Side-chain swaps in a minibinder against putative ComF operon protein 2

The target was putative ComF operon protein 2 from Aneurinibacillus, or possibly one domain of it.

Target sequence: MKMVNVLEEIAWEVLNEHWDHLDLLCKCEQCKGDVYALMMNALPPRYVTTDAGRVFIKVEFMNEQSLTNVLCQLAKAAEIVAVKPSHPLPNPDLPTVVE

Starting binder sequence: GRSLADSFLEILRRAFLRVYEGDDEEAVRDLRRMVEEGVSAEEFERRMRRHAREHYGPGARVPANPAQIAEVLGEERFRALLRRLLEELQ

Predicted complex (target, then binder):
Amino acid sequence: MKMVNVLEEIAWEVLNEHWDHLDLLCKCEQCKGDVYALMMNALPPRYVTTDAGRVFIKVEFMNEQSLTNVLCQLAKAAEIVAVKPSHPLPNPDLPTVVE
Amino acid sequence: GRSLADSFLEILRRAFLRVYEGDDEEAVRDLRRMVEEGVSAEEFERRMRRHAREHYGPGARVPANPAQIAEVLGEERFRALLRRLLEELQ
């Protein structure tokens, strides 16, 4: 039996759809991962064990209320990473996160 | 790829038009008034909820959360989305 959290798939798709337009100083793989992790930590998980369950949850996230929350968590995550990236930036005035 | 502002605008458009379904002239009139007044996202939500309840009954809901959008974007950027929506509907 394979159990998956459908929010992993949903959040990743939403992140990729918007990534190029996010106002981040650094868009490296680490920063993208940080945004993704913050989104995932802010979104309640939806575990399923079947493909039918996965499709059911994905359809739920086509409605405006569910999509709004995912987009808001993306925006919040991007703002956090934009202010405190996890690696040094060319501009030393911006805060960094020690790894 | 699309901007977050464009995605939020689409959500607001779908919600607004669903609440005002069949009342196109009233939709534009009410939206113009709200834009001119500079209403907050919370006030925008209250007015949409009032309209929905008046026309569809006490169980009617606004299918989006404008206050949550403004919490993230700020009220200035939220009001800019309403101005863009008005431009689209006129």
């Amino acid at each position: 039996m394979k159990m998956v959290n459908v929010l992993e798939e949903i959040a990743w798709e939403v992140l990729n759809e918007h990534w190029d337009h996010l106002d981040l100083l650094c868009k490296c793989e680490q920063c993208k991962g940080d945004v993704y992790a913050l989104m995932m930590n802010a979104l309640p998980p939806r575990y399923v064990t079947t493909d039918a369950g996965r499709v059911f949850i994905k359809v739920e996230f086509m409605n405006e209320q569910s999509l709004t929350n995912v987009l808001c968590q993306l925006a919040k995550a991007a703002e956090i990473v934009a202010v405190k990236p996890s690696h040094p930036l060319p501009n030393p005035d911006l805060p960094t996160v020690v790894e | 790829g699309r901007s977050l502002a464009d995605s939020f605008l689409e959500i607001l458009r779908r919600a607004f038009l669903r609440v005002y379904e069949g009342d196109d002239e009233e939709a534009v009139r009410d939206l113009r008034r709200m834009v001119e007044e500079g209403v907050s996202a919370e006030e925008f939500e209250r007015r949409m909820r009032r309209h929905a309840r008046e026309h569809y009954g006490p169980g009617a809901r606004v299918p989006a959360n404008p206050a949550q959008i403004a919490e993230v974007l700020g009220e200035e950027r939220f009001r800019a989305l309403l101005r863009r929506l008005l431009e689209e509907l006129q």

All structures and outcomes reported here were predicted by modelling and remain untested by experiment.

The binder swap p.Phe8Tyr was predicted to be unfavorable. In helix 1, Phe8 had rested against target Leu71 and Cys72. Tyrosine kept Leu71, reached Thr68 and hydrogen-bonded to the Cys72 backbone, but binder Ile11 lost target Thr68, and other contacts shifted too. The added hydroxyl may have crowded a largely nonpolar patch. Phe8 was retained.

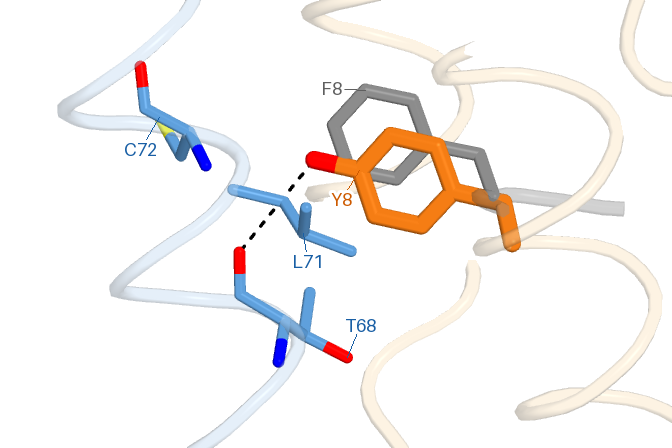
The p.Phe8Tyr swap beside target Thr68, Leu71 and Cys72, with the old side chain gray, the new one orange and target residues blue. Throughout, dashed lines are the polar contacts of just the one model drawn; a bond that most other predictions lack is treated as absent in the text.

The pair p.Leu4Tyr and p.Pro63His was a predicted winner for binding and became the running best. Leu4, in helix 1, had contacted target His18, Leu22, Leu74 and Ala75, whereas tyrosine kept only Leu22 and Ala75. At loop position 63, both proline and histidine merely grazed target Glu64 and Gln65. These contacts did not explain the gain.

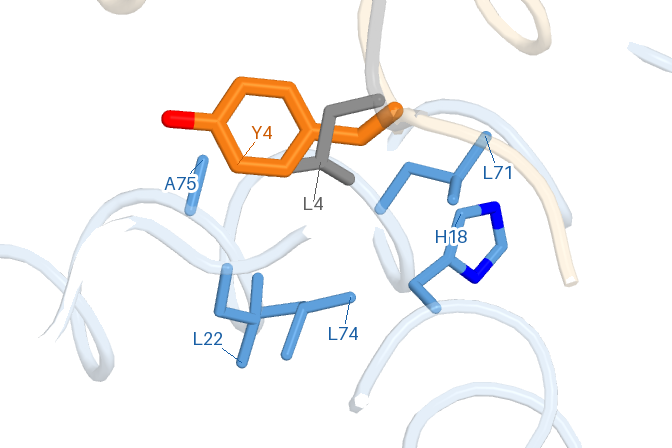
The p.Leu4Tyr swap with target His18, Leu22, Leu71, Leu74 and Ala75.

With p.Phe8Ile, p.Ile69Arg and p.Val72Ala applied, binding was expected to weaken sharply. No reliable bound arrangement emerged. Besides Phe8, the swaps removed two nonpolar contacts from helix 4: Ile69 against target Thr68, and Val72 against target Cys72 and Lys76. Shrinking two side chains and charging a third probably undermined this surface, and the variant was dropped.

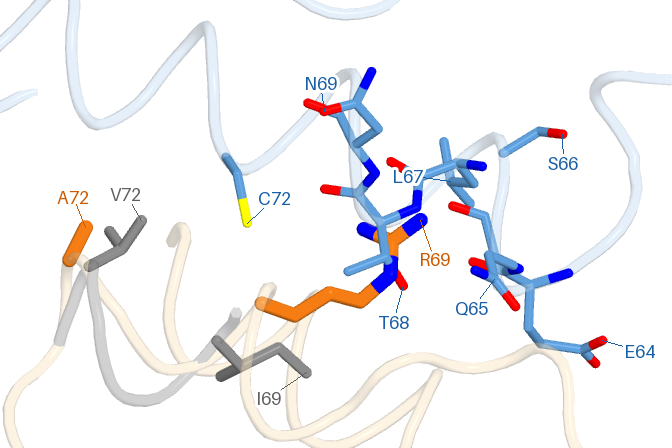
The p.Ile69Arg and p.Val72Ala swaps laid onto the earlier design's pose, with target Glu64 through Asn69 and Cys72.

The variant carrying p.His63Phe and p.Gln68Glu was predicted to bind far less tightly than the running best. Phe63 gained a main-chain hydrogen bond with target Gln65. In helix 4, Glu68 preserved the glutamine's hydrogen bond to target Asn69 and its contact with Cys72. The contacts left the loss unexplained, although partly burying a new charge could have been costly. Neither swap was kept.

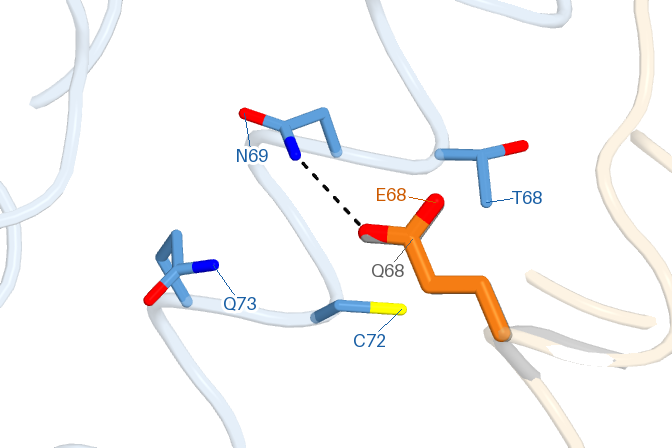
The p.Gln68Glu swap with target Thr68, Asn69, Cys72 and Gln73.

Checked in silico, p.Tyr4Arg with p.Val72Ser looked like a major downgrade. The model could not place the binder with confidence. Tyr4 had lain against target Leu22 and Ala75, and Val72 against target Cys72 and Lys76. A charged and a small polar side chain were plausibly poor matches for these mostly nonpolar contacts, and both were discarded.

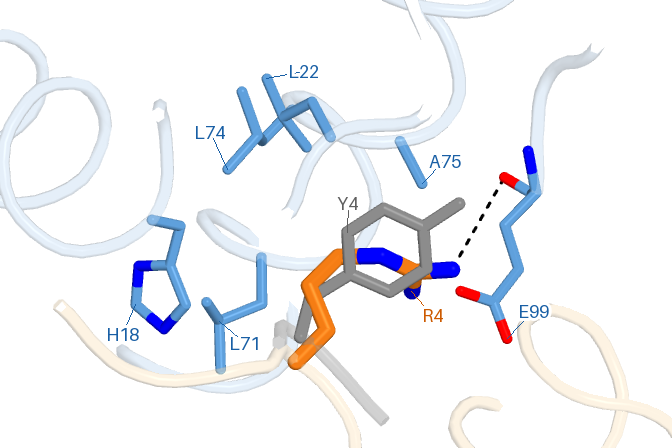
The p.Tyr4Arg swap with target His18, Leu22, Leu71, Leu74, Ala75 and Glu99.

For p.Ala64Gly, the prediction was essentially no effect. Alanine at this loop position had made no consistent contact, while the glycine backbone hydrogen-bonded to target Thr68. Glycine's extra flexibility may have offset the value of that bond. The running best was unchanged.

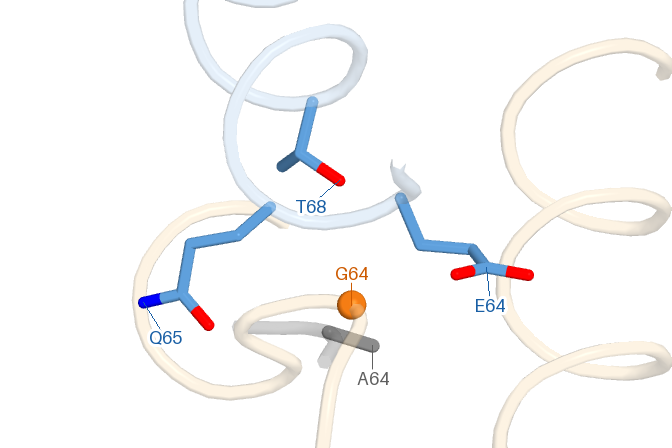
The p.Ala64Gly swap with target Glu64, Gln65 and Thr68.

Together, p.Arg2Pro, p.Asn65Glu and p.Gln68Glu were a heavy loser for predicted binding. Proline, which lacks a backbone NH, still touched target Glu17 but lost the main-chain hydrogen bonds that Arg2 had made to Glu17 and His21. In the loop, Asn65 had only brushed target Thr68, whereas Glu65 hydrogen-bonded to target Gln65. Glu68 again kept the glutamine's contacts. The lost bonds or the added negative charge could have been responsible, and the set was rejected.

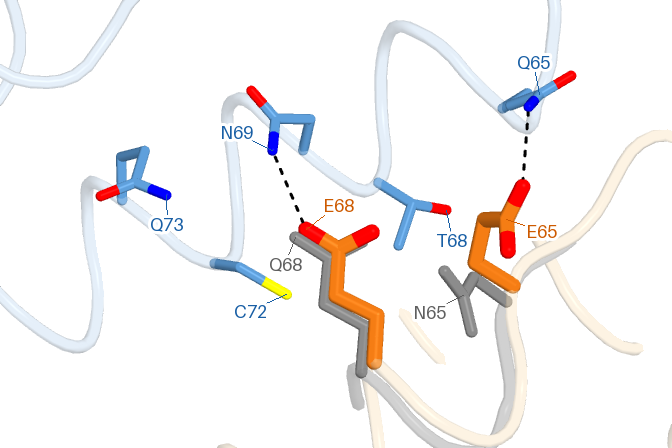
The p.Gln68Glu and p.Asn65Glu swaps with target Gln65, Thr68, Asn69, Cys72 and Gln73.

When p.Tyr4Leu was applied, binding was predicted to strengthen, giving a new running best. Tyrosine had reached only target Leu22 and Ala75. Leucine also engaged His18, Leu71 and Leu74, apparently fitting this hydrophobic pocket better than a long, flat ring, and binder Arg2 regained target His18. The design now differed from the start only by p.Pro63His, which pointed to that swap as the source of the earlier gain.

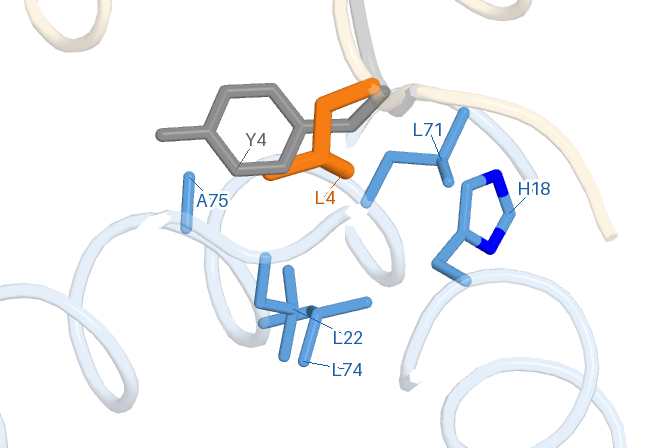
The p.Tyr4Leu swap with target His18, Leu22, Leu71, Leu74 and Ala75.

The variant with p.Arg2Leu and p.Leu4Val was modelled as binding less tightly than the running best. Leu2 kept the main-chain hydrogen bond with target Glu17 but lost arginine's packing against Glu17 and His18. Of the leucine's partners in the target pocket, Val4 retained only His18. Both shorter side chains seemed to lack reach, and neither was adopted.

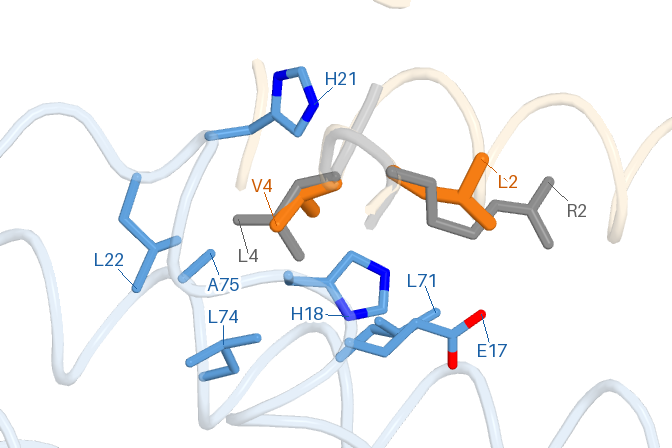
The p.Leu4Val and p.Arg2Leu swaps with target Glu17, His18, His21, Leu22, Leu71, Leu74 and Ala75.

In the model, p.Leu4Ala with p.Gln68Arg looked like a severe downgrade. No dependable complex was obtained. Alanine would leave the Leu4 pocket mostly empty, and the longer, charged arginine might not reproduce the fit of Gln68 against target Asn69 and Cys72. Their shares of the loss could not be separated, and the running best stood.

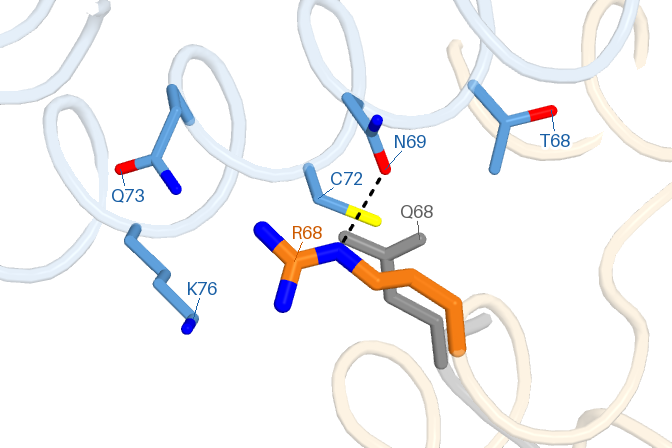
The p.Gln68Arg swap with target Thr68, Asn69, Cys72, Gln73 and Lys76.

The combination of p.Arg61Glu, p.Ala64Gly and p.Ala67Pro was computed to be favorable, and all three were carried forward. Loop position 61 and helix 4 position 67 made no lasting target contact before or after. Ala64 had skimmed target Gln65, whereas the Gly64 backbone hydrogen-bonded to both Gln65 and Thr68. Binder Ile11 also gained target Leu71. Glycine alone had been neutral in an earlier background, so its neighbors may have helped shape the loop, but no single swap could be credited.

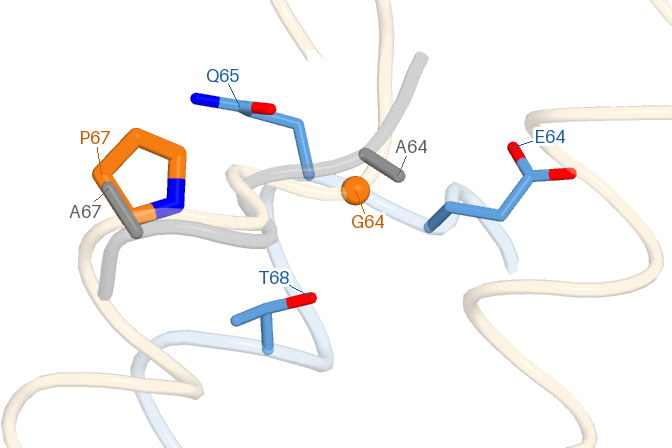
The p.Ala64Gly and p.Ala67Pro swaps with target Glu64, Gln65 and Thr68.

The pair p.Leu4Tyr and p.Asn65Glu was a predicted loser for binding and was set aside. Tyrosine again gave up target His18 and Leu74. Glu65 replaced asparagine's slight contacts with packing on target Glu64, Gln65 and Thr68 and a hydrogen bond to the Gln65 backbone. However, binder Gly64 lost its bond to target Thr68, and binder Ile11 and Gln68 lost target Leu71 and Cys72, respectively. The new loop contacts evidently did not compensate.

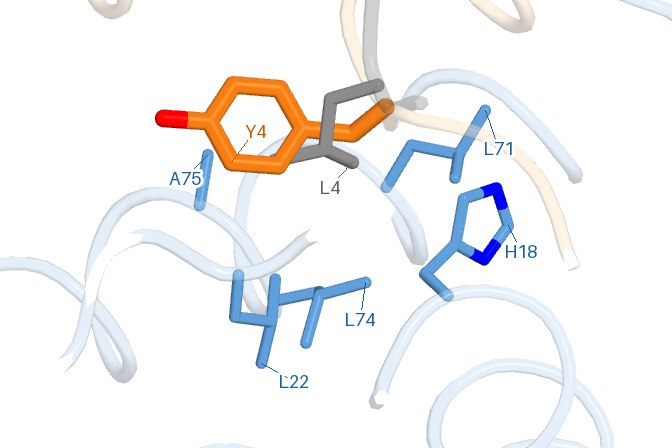
The p.Leu4Tyr swap with target His18, Leu22, Leu71, Leu74 and Ala75.

With p.Leu4Ile, p.Arg14Gly and p.Asn65Ala applied, binding was expected to weaken. Isoleucine kept leucine's partners, and position 65 remained marginal, but binder Ile11 lost target Leu71. In helix 1, Arg14 had formed a salt bridge with target Glu64 and a hydrogen bond to the Met62 backbone. Glycine made neither and tends to destabilize helices, so it was a plausible, though unproven, cause. The variant was not kept.

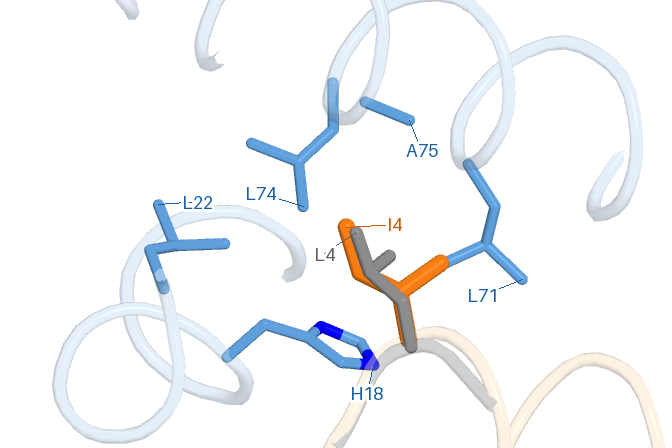
The p.Leu4Ile swap with target His18, Leu22, Leu71, Leu74 and Ala75.

The p.Leu4Val variant was predicted to bind less tightly than the running best. Valine touched target His18 but lost Leu22, Leu74 and Ala75, and binder Ile11 lost target Leu71. Tested alone, this swap suggested that a nonpolar side chain also needed enough length to fill the pocket. Leu4 stayed.

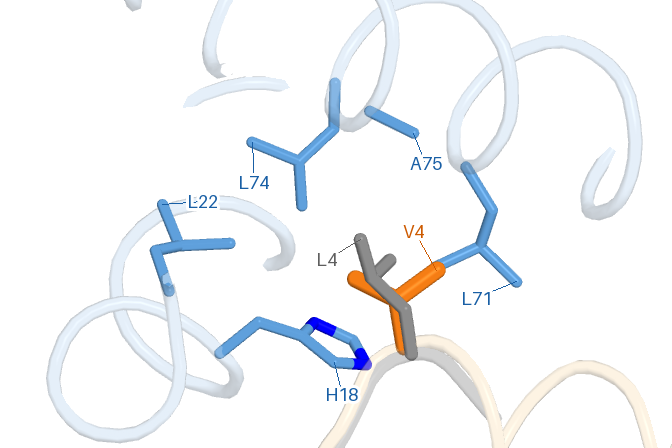
The p.Leu4Val swap with target His18, Leu22, Leu71, Leu74 and Ala75.

Evaluated in silico, p.Phe8Arg with p.Asp23Leu looked like a large downgrade. The binder had no well-defined position on the target. Asp23, in a loop, had made no regular target contact, while Phe8 had covered target Leu71 and Cys72. A charge on that hydrophobic patch was the likelier cause, although an effect on the binder's fold could not be excluded. Both swaps were dropped.

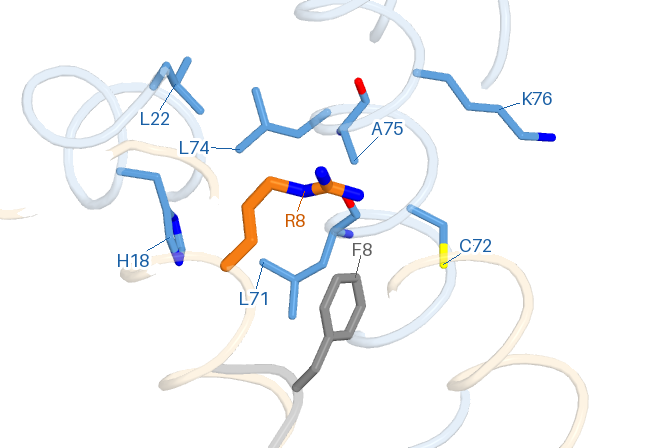
The p.Phe8Arg swap laid onto the earlier design's pose, with target His18, Leu22, Leu71, Cys72, Leu74, Ala75 and Lys76.

The set p.Arg2Lys, p.Leu4Ile and p.Ala15Leu was predicted to be unfavorable and was not adopted. Lys2 added a salt bridge with target Glu17 but lost His18, and Ile4 again matched leucine's partners. In helix 1, Leu15 lacked alanine's faint contact with target Glu64. Binder Ile11 lost target Leu71, and binder Gly64 lost its bond to target Thr68. Small shifts across the interface may have outweighed the new salt bridge.

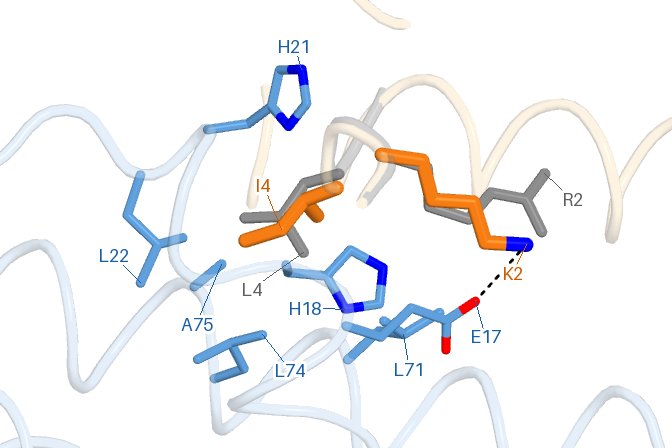
The p.Leu4Ile and p.Arg2Lys swaps with target Glu17, His18, His21, Leu22, Leu71, Leu74 and Ala75.

The overall best design differed from the start by p.Arg61Glu, p.Pro63His, p.Ala64Gly and p.Ala67Pro. It was predicted to bind far better, with a confidently modelled interface.

Final binder sequence: GRSLADSFLEILRRAFLRVYEGDDEEAVRDLRRMVEEGVSAEEFERRMRRHAREHYGPGAEVHGNPPQIAEVLGEERFRALLRRLLEELQ

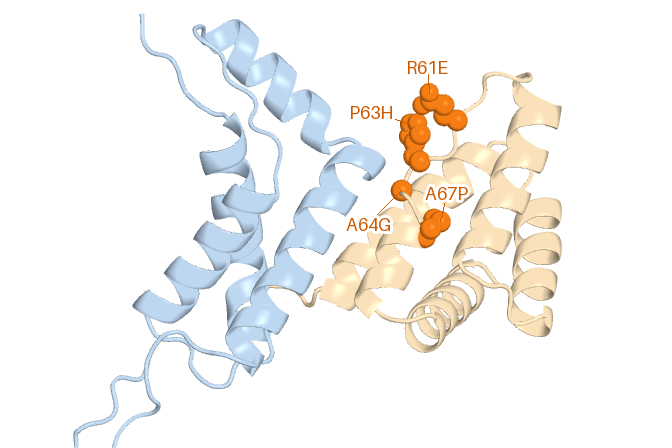
The whole final complex, with the target pale blue, the binder pale orange and side chains that differ from the start as orange spheres.

The predictions favored a nonpolar core on binder helix 1: Leu4 in the pocket of target His18, Leu22, Leu74 and Ala75, Phe8 over target Leu71 and Cys72, and Ile11 against target Leu67, Thr68 and Leu71. Helix 4 extended this surface with nonpolar Ile69 and Val72, while neutral Gln68 hydrogen-bonded to target Asn69. Around the core, binder Arg2 and Ser7 engaged target Glu17 and His18, respectively, and binder Arg14 and Arg18 paired with target Glu64.

The modelled gains came from the loop leading into helix 4 and the start of that helix: His63, and the combination of Glu61 and Pro67 with a Gly64 whose backbone bonded to target Gln65 and Thr68. The predictions argued against valine or tyrosine at binder position 4 and tyrosine at position 8. Less directly, since the swaps came in groups, they disfavored shrinking or charging the core, placing a charge at position 68, and replacing Arg2 or Arg14.